The target is a JAB domain-containing protein from Bacillus. Its binding site combines helices, strands and loops, mixing nonpolar side chains with polar and charged ones.

Target sequence: MKNIICNTRSEKILKINNIALEKINHHLQIKEIDNEAGGVIVGRELISSGNFVIDDISTPLKRDIRKSHFFNKYLPDHQKFIQQKWTESQGTCSYLGEWHTHPEDKPTPSSLDICSWKNVLKRTVCDEVSLFFIIAGNKEIRIWEGFVHDLTIEQIY

Starting antibody Fv: VH: DVKLVESGGGLVKPGGSLKLSCAASGFSFRLSYMSWVRQTPEKRLEWVAIIGKKGRTKYYSDSVKGRFTISRDNAKNTLYLQMSSLKSEDTAMYYCTRLLPGIYGDAYFDYWGQGTSVTVSS VL: DIQMTQSPASLSASVGETVTITCRASGNIDDGLAWYQQKQGKSPQLLVYNADNLEDGVPSRFSGSGSGTQYSLKINSLQPEDFGSYYCQHAYKVPITFGGGTKLEIK

Here is the predicted structure of the unmutated complex.
């Protein structure tokens, strides 16, 4: 699995490290009866360039609720993941968004997905200009970028 | 060790102004979200303001919005609270606090200074 | 805005007892809850975040629980150093609000 590099809405670079892509690929919904997977995205906005790096993701944990069309993370367990990555990076790596899977080859967000993403943008206290949302289908990974200041969301990959 | 030291409190008349400072050490200040929380004489805790790592994003409680300004100087590792149009209701112990990093930037205050006292009285 | 209702306002207990303090949110806060301890003359200290995550260095006799709108802090085998005031706080969204506090006194 090779790295993903694409342009952001502000003509900056988003890079997804191979560790995150390998984790996503391990949890794809190969069969439609497979449970949906998801988690949080951690990474950095680089101060000098304004580029973003997705360093890692959390994956489904024991207390998460998973069904074939539904993934609801148990926040305290994913919070521990955030704390670990923040500590290991000496404070540079933090929450950058969320990911989940769809069983179709070319994933399209549902109205529920869009509503959830806008809710995340509204509630998030952050200094980053963008959050990122990933849906992984069986053949494609697609990425959306949300601006925190105006709550607009556009596909960037 | 994480250390937060507030200063600049005092006695001020209603309508007056005061600027609080918080000197930070023992952690990467420029990578941390910071906040002010106050404790009233009745011992109620009230959140005042949050500022993001770069000082660009700022959040205020409704009781202080338009009157208080949170700011930071990352080169000096210092957090500030400029208070204007002070009211008797602003009488409190003012604590400088650091946010625990988390999902959605949830505001958990993991370190608190010893506080600086502000009294607004005729 | 989400209001936090904390009970009891005051509590007396003997060393060695188990006590429980409760906190209710006026709306769902999705486990975005913290507990703070404030000893007489000191600033608050974080005990619990995300409802059940214990801050480093906090004794294991403290535990948090709950979900949705209803949360609790439990102190097993109360020690003399545990008396003081306890506050809950939601972190779900701005504006941030605290409960009214619980004063724990040793009987």

All structures and binding effects described here come from computation, and none has been measured. Numbering is sequential along each chain. Antibody residues are marked VH or VL, and unmarked residues belong to the target. Each trial mutates the template, meaning the best design so far.

## Trial 1: VH 100 and 105

VH Leu100→Val + VH Gly105→Asp alters CDR-H3, where the leucine rests against Gln83 and the glycine grazes Val125. The predicted effect is strongly negative, and the starting design remains the template. No reliable pose emerges. Aspartate may fit poorly beside a valine, but either mutation could be responsible.

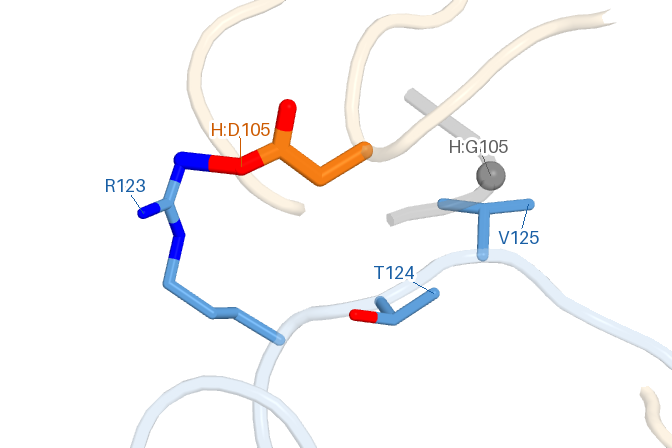
VH Gly105→Asp, with the old residue in gray, the new in orange, and the target's Arg123, Thr124 and Val125 in blue. Here and below, any dashes link polar atoms that lie close in one sampled model; the text follows the consensus of the predictions, so the two can differ.

## Trial 2: VH 103

VH Ile103→Ser replaces a CDR-H3 residue nestled among Val40, Leu75, His78, Gln79, Ile82 and Tyr95, its backbone hydrogen-bonded to Gln79. The predicted effect is negative, so isoleucine stays. Serine only brushes Gln79 and Ile82, and nearby contacts rearrange. A small polar group probably leaves this largely hydrophobic pocket unfilled.

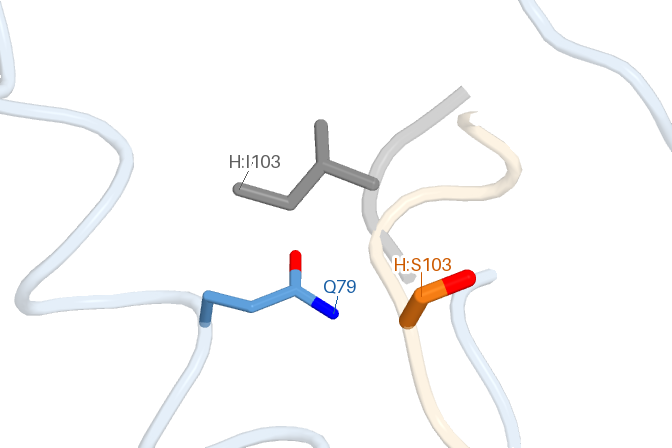
VH Ile103→Ser near Gln79, with the old binder laid onto the new pose.

## Trial 3: VH 101

In VH Pro101→Asp, the original proline lies against Trp86 and hydrogen-bonds to Gln79 through its backbone. The mutation has a strongly negative predicted effect and is dropped. The complex cannot be modelled with confidence, but a plausible cause is the cost of stripping water from a carboxylate in nonpolar surroundings.

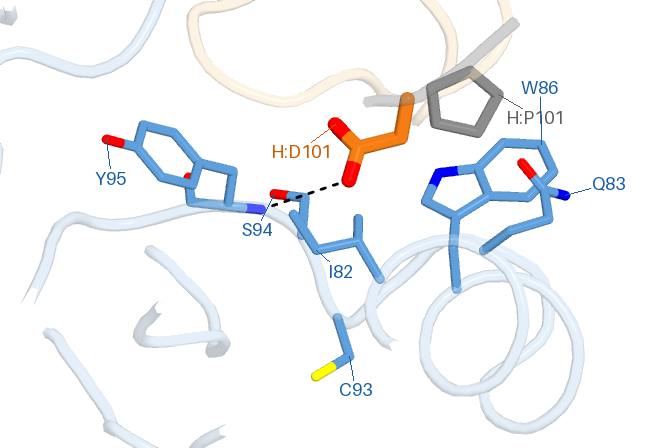
VH Pro101→Asp with Ile82, Gln83, Trp86 and Tyr95.

## Trial 4: VH 33

VH Tyr33→His changes a CDR-H1 ring that contacts Val125 and Cys126 and hydrogen-bonds to the Asp127 backbone. The predicted effect is positive, and this variant becomes the template. Histidine makes only glancing contact with those residues, so the contacts do not explain the gain.

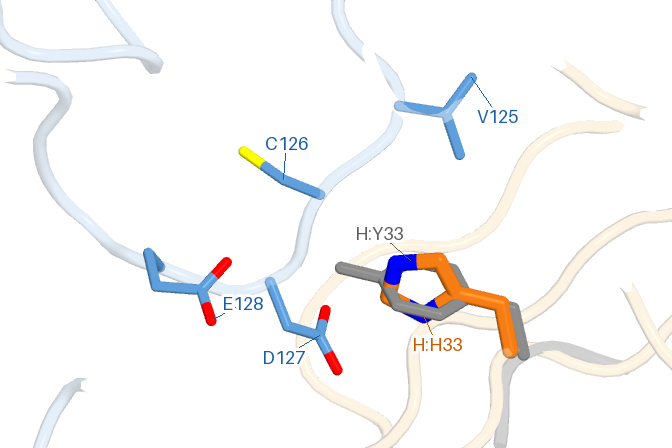
VH Tyr33→His beside Val125, Cys126, Asp127 and Glu128.

## Trial 5: VH 53 and 103

VH Lys53→Leu + VH Ile103→Leu involves two loops. The CDR-H2 lysine forms a salt bridge with Glu128 and a backbone hydrogen bond to Asp127, while the isoleucine occupies its pocket. Here the predicted effect is strongly negative, and the template stands. Both leucines are nearly out of contact, and VH Lys54, VH Gly55 and VH Arg56 lose their backbone bonds to Asp127. Both loops appear to loosen, though this trial cannot show which mutation is the cause.

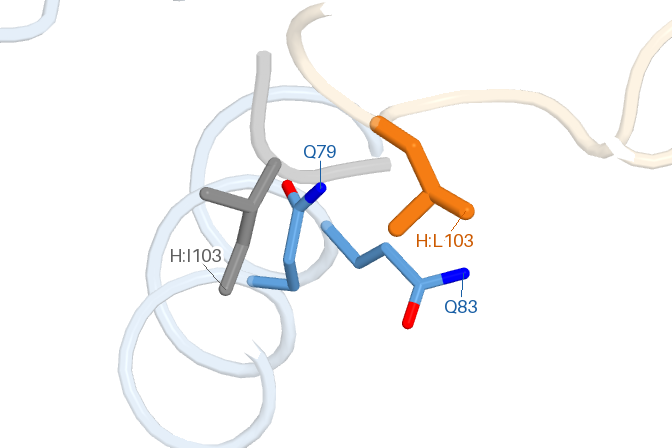
VH Ile103→Leu near Gln79 and Gln83, with the old binder laid onto the new pose.

## Trial 6: VH 57

VH Thr57→Leu replaces a CDR-H2 residue that hydrogen-bonds to Asp127 and the Cys126 backbone. With a negative predicted effect, it is not kept. Leucine merely skims both residues, and VH Arg56 loses its hold on Asp127 and Val129. The small hydroxyl-bearing side chain probably secures this polar contact as a hydrocarbon cannot.

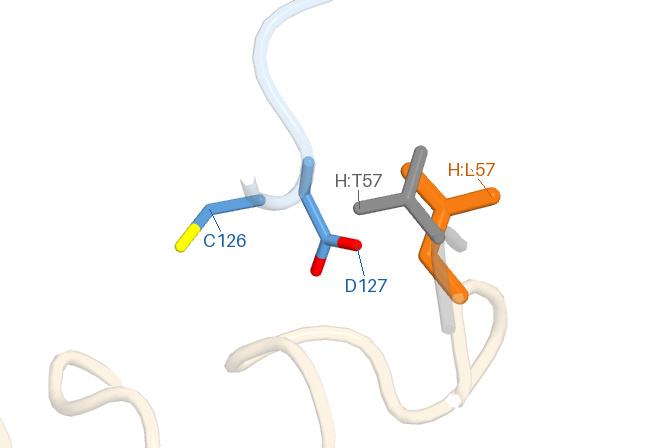
VH Thr57→Leu beside Cys126 and Asp127.

## Trial 7: VH 100 and VL 52

In VH Leu100→Phe + VL Asp52→Pro, the leucine touches Gln83, while the CDR-L2 aspartate pairs with Arg63, hydrogen-bonds to Tyr74 and meets Pro76. The predicted effect is neutral, leaving the template unchanged. Phenylalanine still touches Gln83, and proline retains only Pro76. The lost polar bonds may be worth little in competition with water, unless the mutations offset each other.

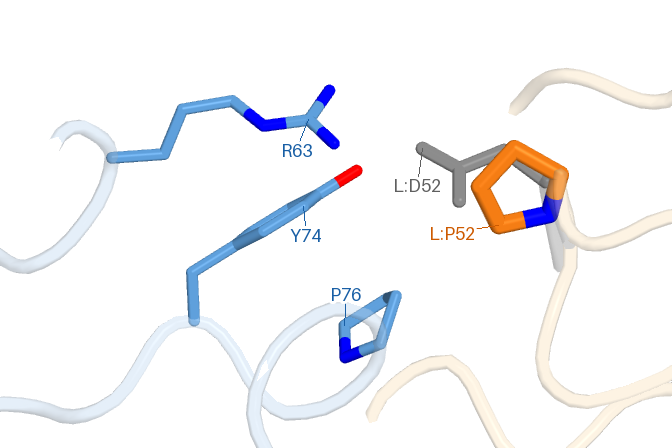
VL Asp52→Pro with Arg63, Tyr74 and Pro76.

## Trial 8: VL 31

VL Asp31→Tyr alters a CDR-L1 residue that scarcely reaches Tyr74 and Pro76. Its predicted effect is positive, and it joins the template. The tyrosine lies against Tyr74, Leu75 and Pro76, probably burying a nonpolar patch that the short, charged aspartate covers poorly.

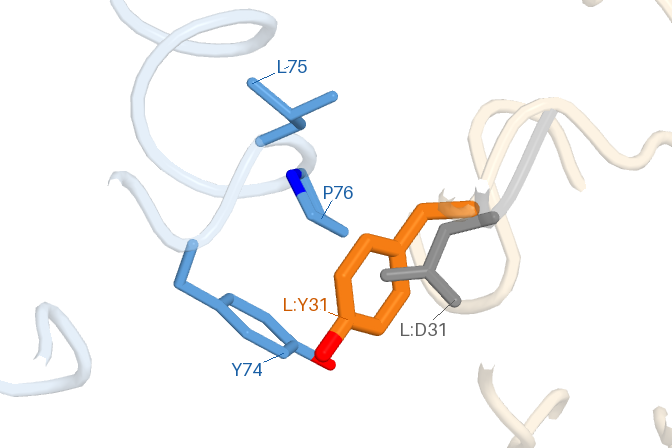
VL Asp31→Tyr with Tyr74, Leu75 and Pro76.

## Trial 9: VH 52 and 102

VH Gly52→Leu + VH Gly102→Ala replaces a CDR-H2 glycine that grazes Asp127 and a CDR-H3 glycine that grazes Gln79, Ile82 and Tyr95. Together they have a positive predicted effect, and both are carried forward. Leucine covers Val125, Cys126 and Asp127, while alanine's contacts stay faint. VL Tyr49 gains a hydrogen bond to Gln83, although CDR-H2 gives up the Glu128 salt bridge and some backbone bonds to Asp127. Added packing or stiffer loops could explain the gain, and neither mutation can be credited alone.

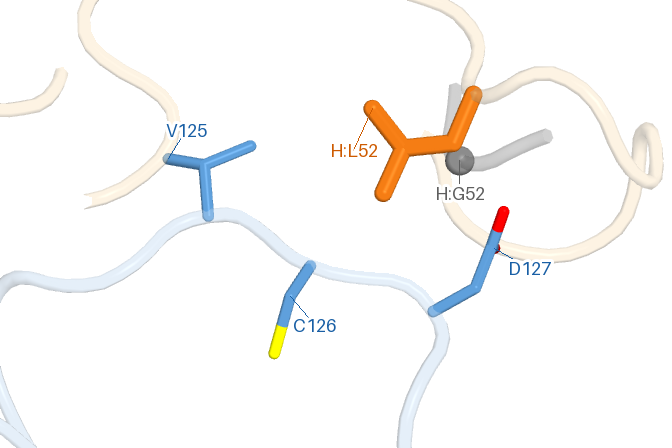
VH Gly52→Leu beside Val125, Cys126 and Asp127.

## Trial 10: VH 31

VH Leu31→Arg changes a CDR-H1 residue resting on Gly91. The predicted effect is negligible, and leucine stays. Arginine makes the same contact, suggesting that this position accepts either a nonpolar or a positively charged side chain.

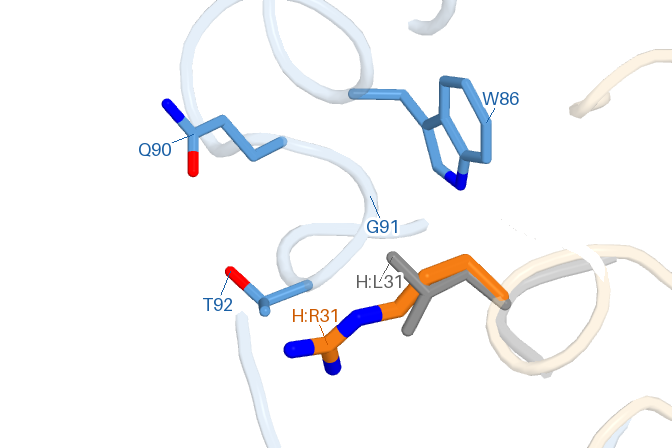
VH Leu31→Arg near Trp86, Gln90, Gly91 and Thr92.

## Trial 11: VH 104

VH Tyr104→Leu replaces a CDR-H3 ring set among Leu75, Tyr95, Glu98, Val120 and Arg123, with a hydrogen bond to Glu98 and a backbone pairing with Val125. The predicted effect is negative, so tyrosine remains. Leucine preserves the backbone pairing and some packing but loses Leu75 and Glu98, and the salt bridge from VL Asp30 to Arg123 disappears. The site seems to reward the ring's reach and its hydroxyl.

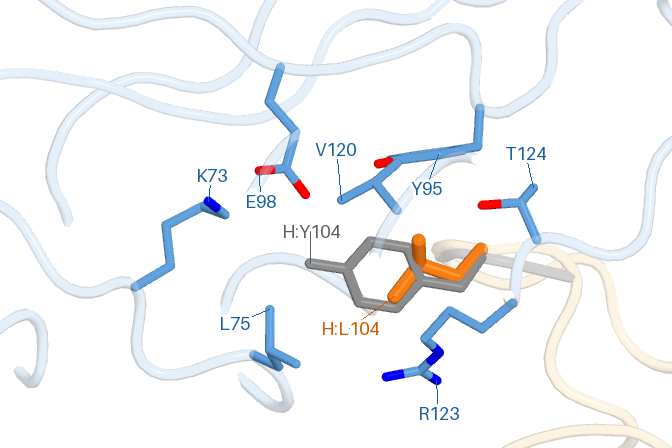
VH Tyr104→Leu among Leu75, Tyr95, Glu98, Val120 and Arg123.

## Trial 12: VH 101 and VL 92

VH Pro101→Leu + VL Tyr92→Arg changes the proline beside Trp86 and a CDR-L3 tyrosine that leans on Arg123 and bonds to it through the backbone. The pair's predicted effect is negative, and neither is kept. Leucine adds contacts with Ile82, Cys93 and Ser94, but the new arginine sits close to Arg123, which loses its salt bridge with VH Asp106. Charge repulsion is a likely contributor, though the leucine may share responsibility.

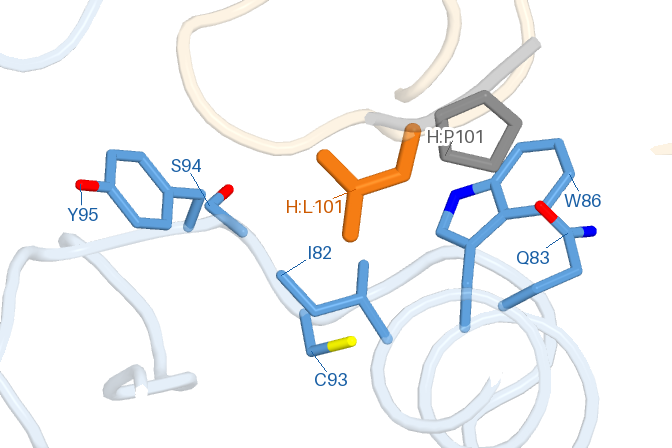
VH Pro101→Leu with Ile82, Trp86, Cys93 and Ser94.

## Trial 13: VH 59 and 101

In VH Tyr59→Phe + VH Pro101→Val, the CDR-H2 tyrosine touches Val125, and the proline meets Trp86 and Gln79. The predicted effect is neutral, and the template stands. Both replacements keep those contacts and valine adds Ile82 and Gln83, while VL Tyr92 loses its bond to Arg123. Apparently neither the hydroxyl nor the proline ring is essential when similar nonpolar bulk remains.

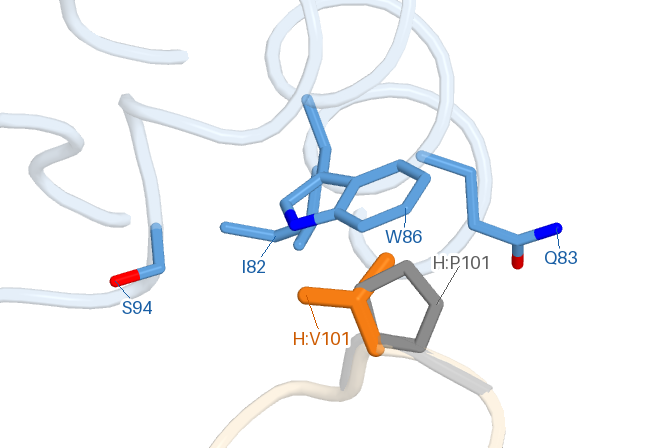
VH Pro101→Val with Ile82, Gln83, Trp86 and Ser94.

## Trial 14: VH 54

VH Lys54→His alters a CDR-H2 residue that lies against Asp127 and bonds to it through the backbone. Little changes in the prediction, so lysine stays. Histidine keeps both interactions and also reaches Ile47. The backbone bond, which either residue can supply, may matter more than the charge.

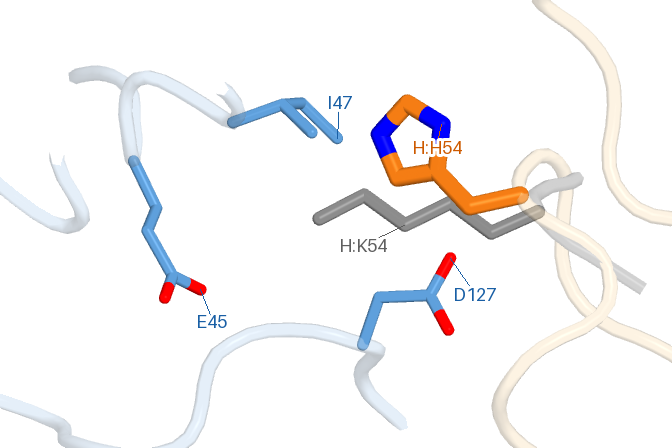
VH Lys54→His near Glu45, Ile47 and Asp127.

## Trial 15: VH 104

VH Tyr104→Gly removes the ring that contacts Leu75, Tyr95, Val120 and Arg123 and bonds to Glu98. A strongly negative predicted effect follows, and the template is retained. Glycine makes only faint contacts, the backbone pairing with Val125 goes, and other contacts with Gln83 and Arg123 are lost. Since leucine costs less here, side-chain bulk probably both fills the site and steadies the loop.

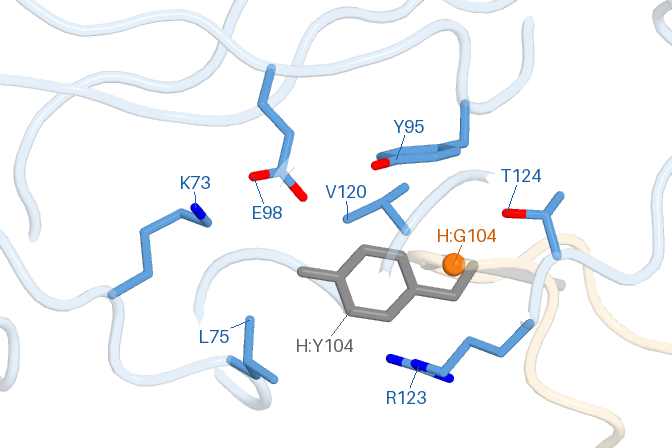
VH Tyr104→Gly among Leu75, Tyr95, Glu98, Val120 and Arg123.

## Trial 16: VH 105

VH Gly105→Phe adds a ring where glycine just brushes Val125. The predicted effect is negative, and glycine stays. Phenylalanine settles against Val125 and some contacts form elsewhere, but VH Thr57 loses its bond to Asp127, VH Leu100 leaves Gln83, and VH Ile103 leaves Val40. A side chain here may displace the loop, which would also fit the aspartate result in trial 1.

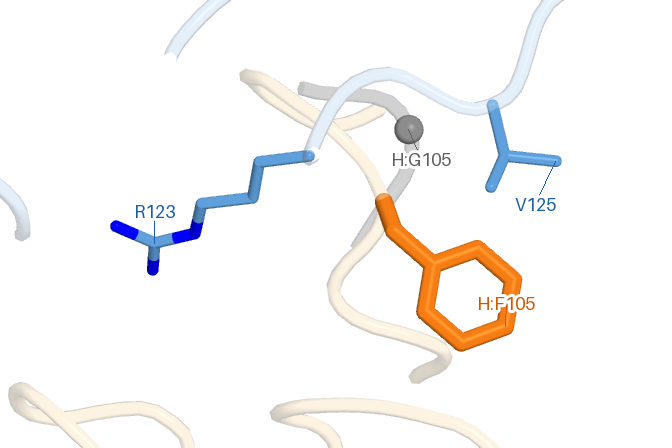
VH Gly105→Phe beside Arg123 and Val125.

## Trial 17: VH 103

VH Ile103→Leu, now alone, changes the residue touching Val40, His78, Gln79, Ile82 and Tyr95. Its predicted effect is neutral, and the template keeps isoleucine. Leucine holds these contacts and adds Leu75, so the pocket seems to accept either isomer. This points to VH Lys53→Leu, or the combination, as the problem in trial 5, although the template has since changed.

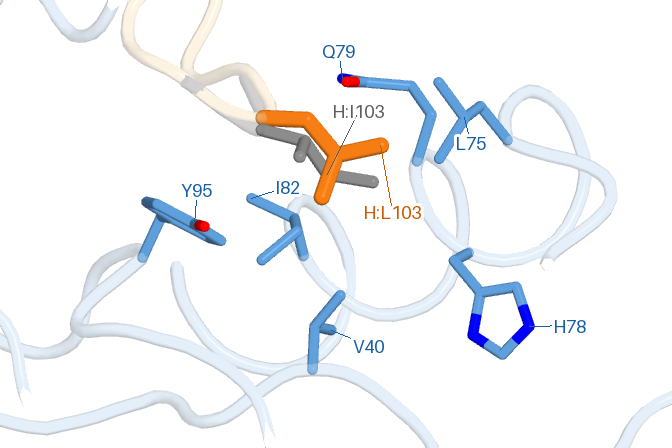
VH Ile103→Leu among Val40, Leu75, His78, Gln79, Ile82 and Tyr95.

## The resulting design

The best design is the template from trial 9, carrying VH Tyr33→His + VH Gly52→Leu + VH Gly102→Ala + VL Asp31→Tyr. Relative to the start, the predicted effect is strongly positive, and the interface is modelled with confidence.

Final sequence: VH: DVKLVESGGGLVKPGGSLKLSCAASGFSFRLSHMSWVRQTPEKRLEWVAIILKKGRTKYYSDSVKGRFTISRDNAKNTLYLQMSSLKSEDTAMYYCTRLLPAIYGDAYFDYWGQGTSVTVSS VL: DIQMTQSPASLSASVGETVTITCRASGNIDYGLAWYQQKQGKSPQLLVYNADNLEDGVPSRFSGSGSGTQYSLKINSLQPEDFGSYYCQHAYKVPITFGGGTKLEIK

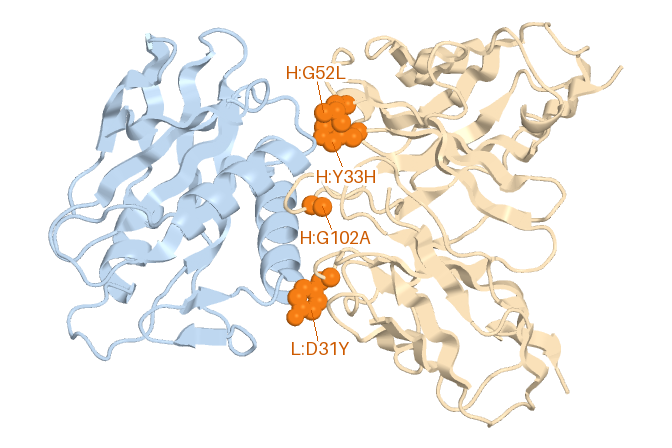
The final complex, with the target in pale blue, the binder in pale orange, and side chains that differ from the start as orange spheres.

The predictions favor an interface centred on CDR-H3. VH 103 calls for an aliphatic side chain such as isoleucine or leucine, and VH 104 for a tyrosine that reaches Glu98. Beside them, a compact nonpolar residue suits VH 101 and glycine suits VH 105.

Around this core, the favored designs place tyrosine at VL 31 against Tyr74 to Pro76, threonine at VH 57 beside Asp127, histidine at VH 33, and leucine at VH 52 together with alanine at VH 102. VH 31 and VH 54 appear more tolerant.

The predictions argue against shrinking VH 103 or VH 104, putting a negative charge at VH 101, adding bulk at VH 105, or replacing the hydroxyl group of VH 57 with nonpolar bulk. Less certainly, because the evidence comes from paired mutations, they also disfavor leucine at VH 53 and a positive charge facing Arg123.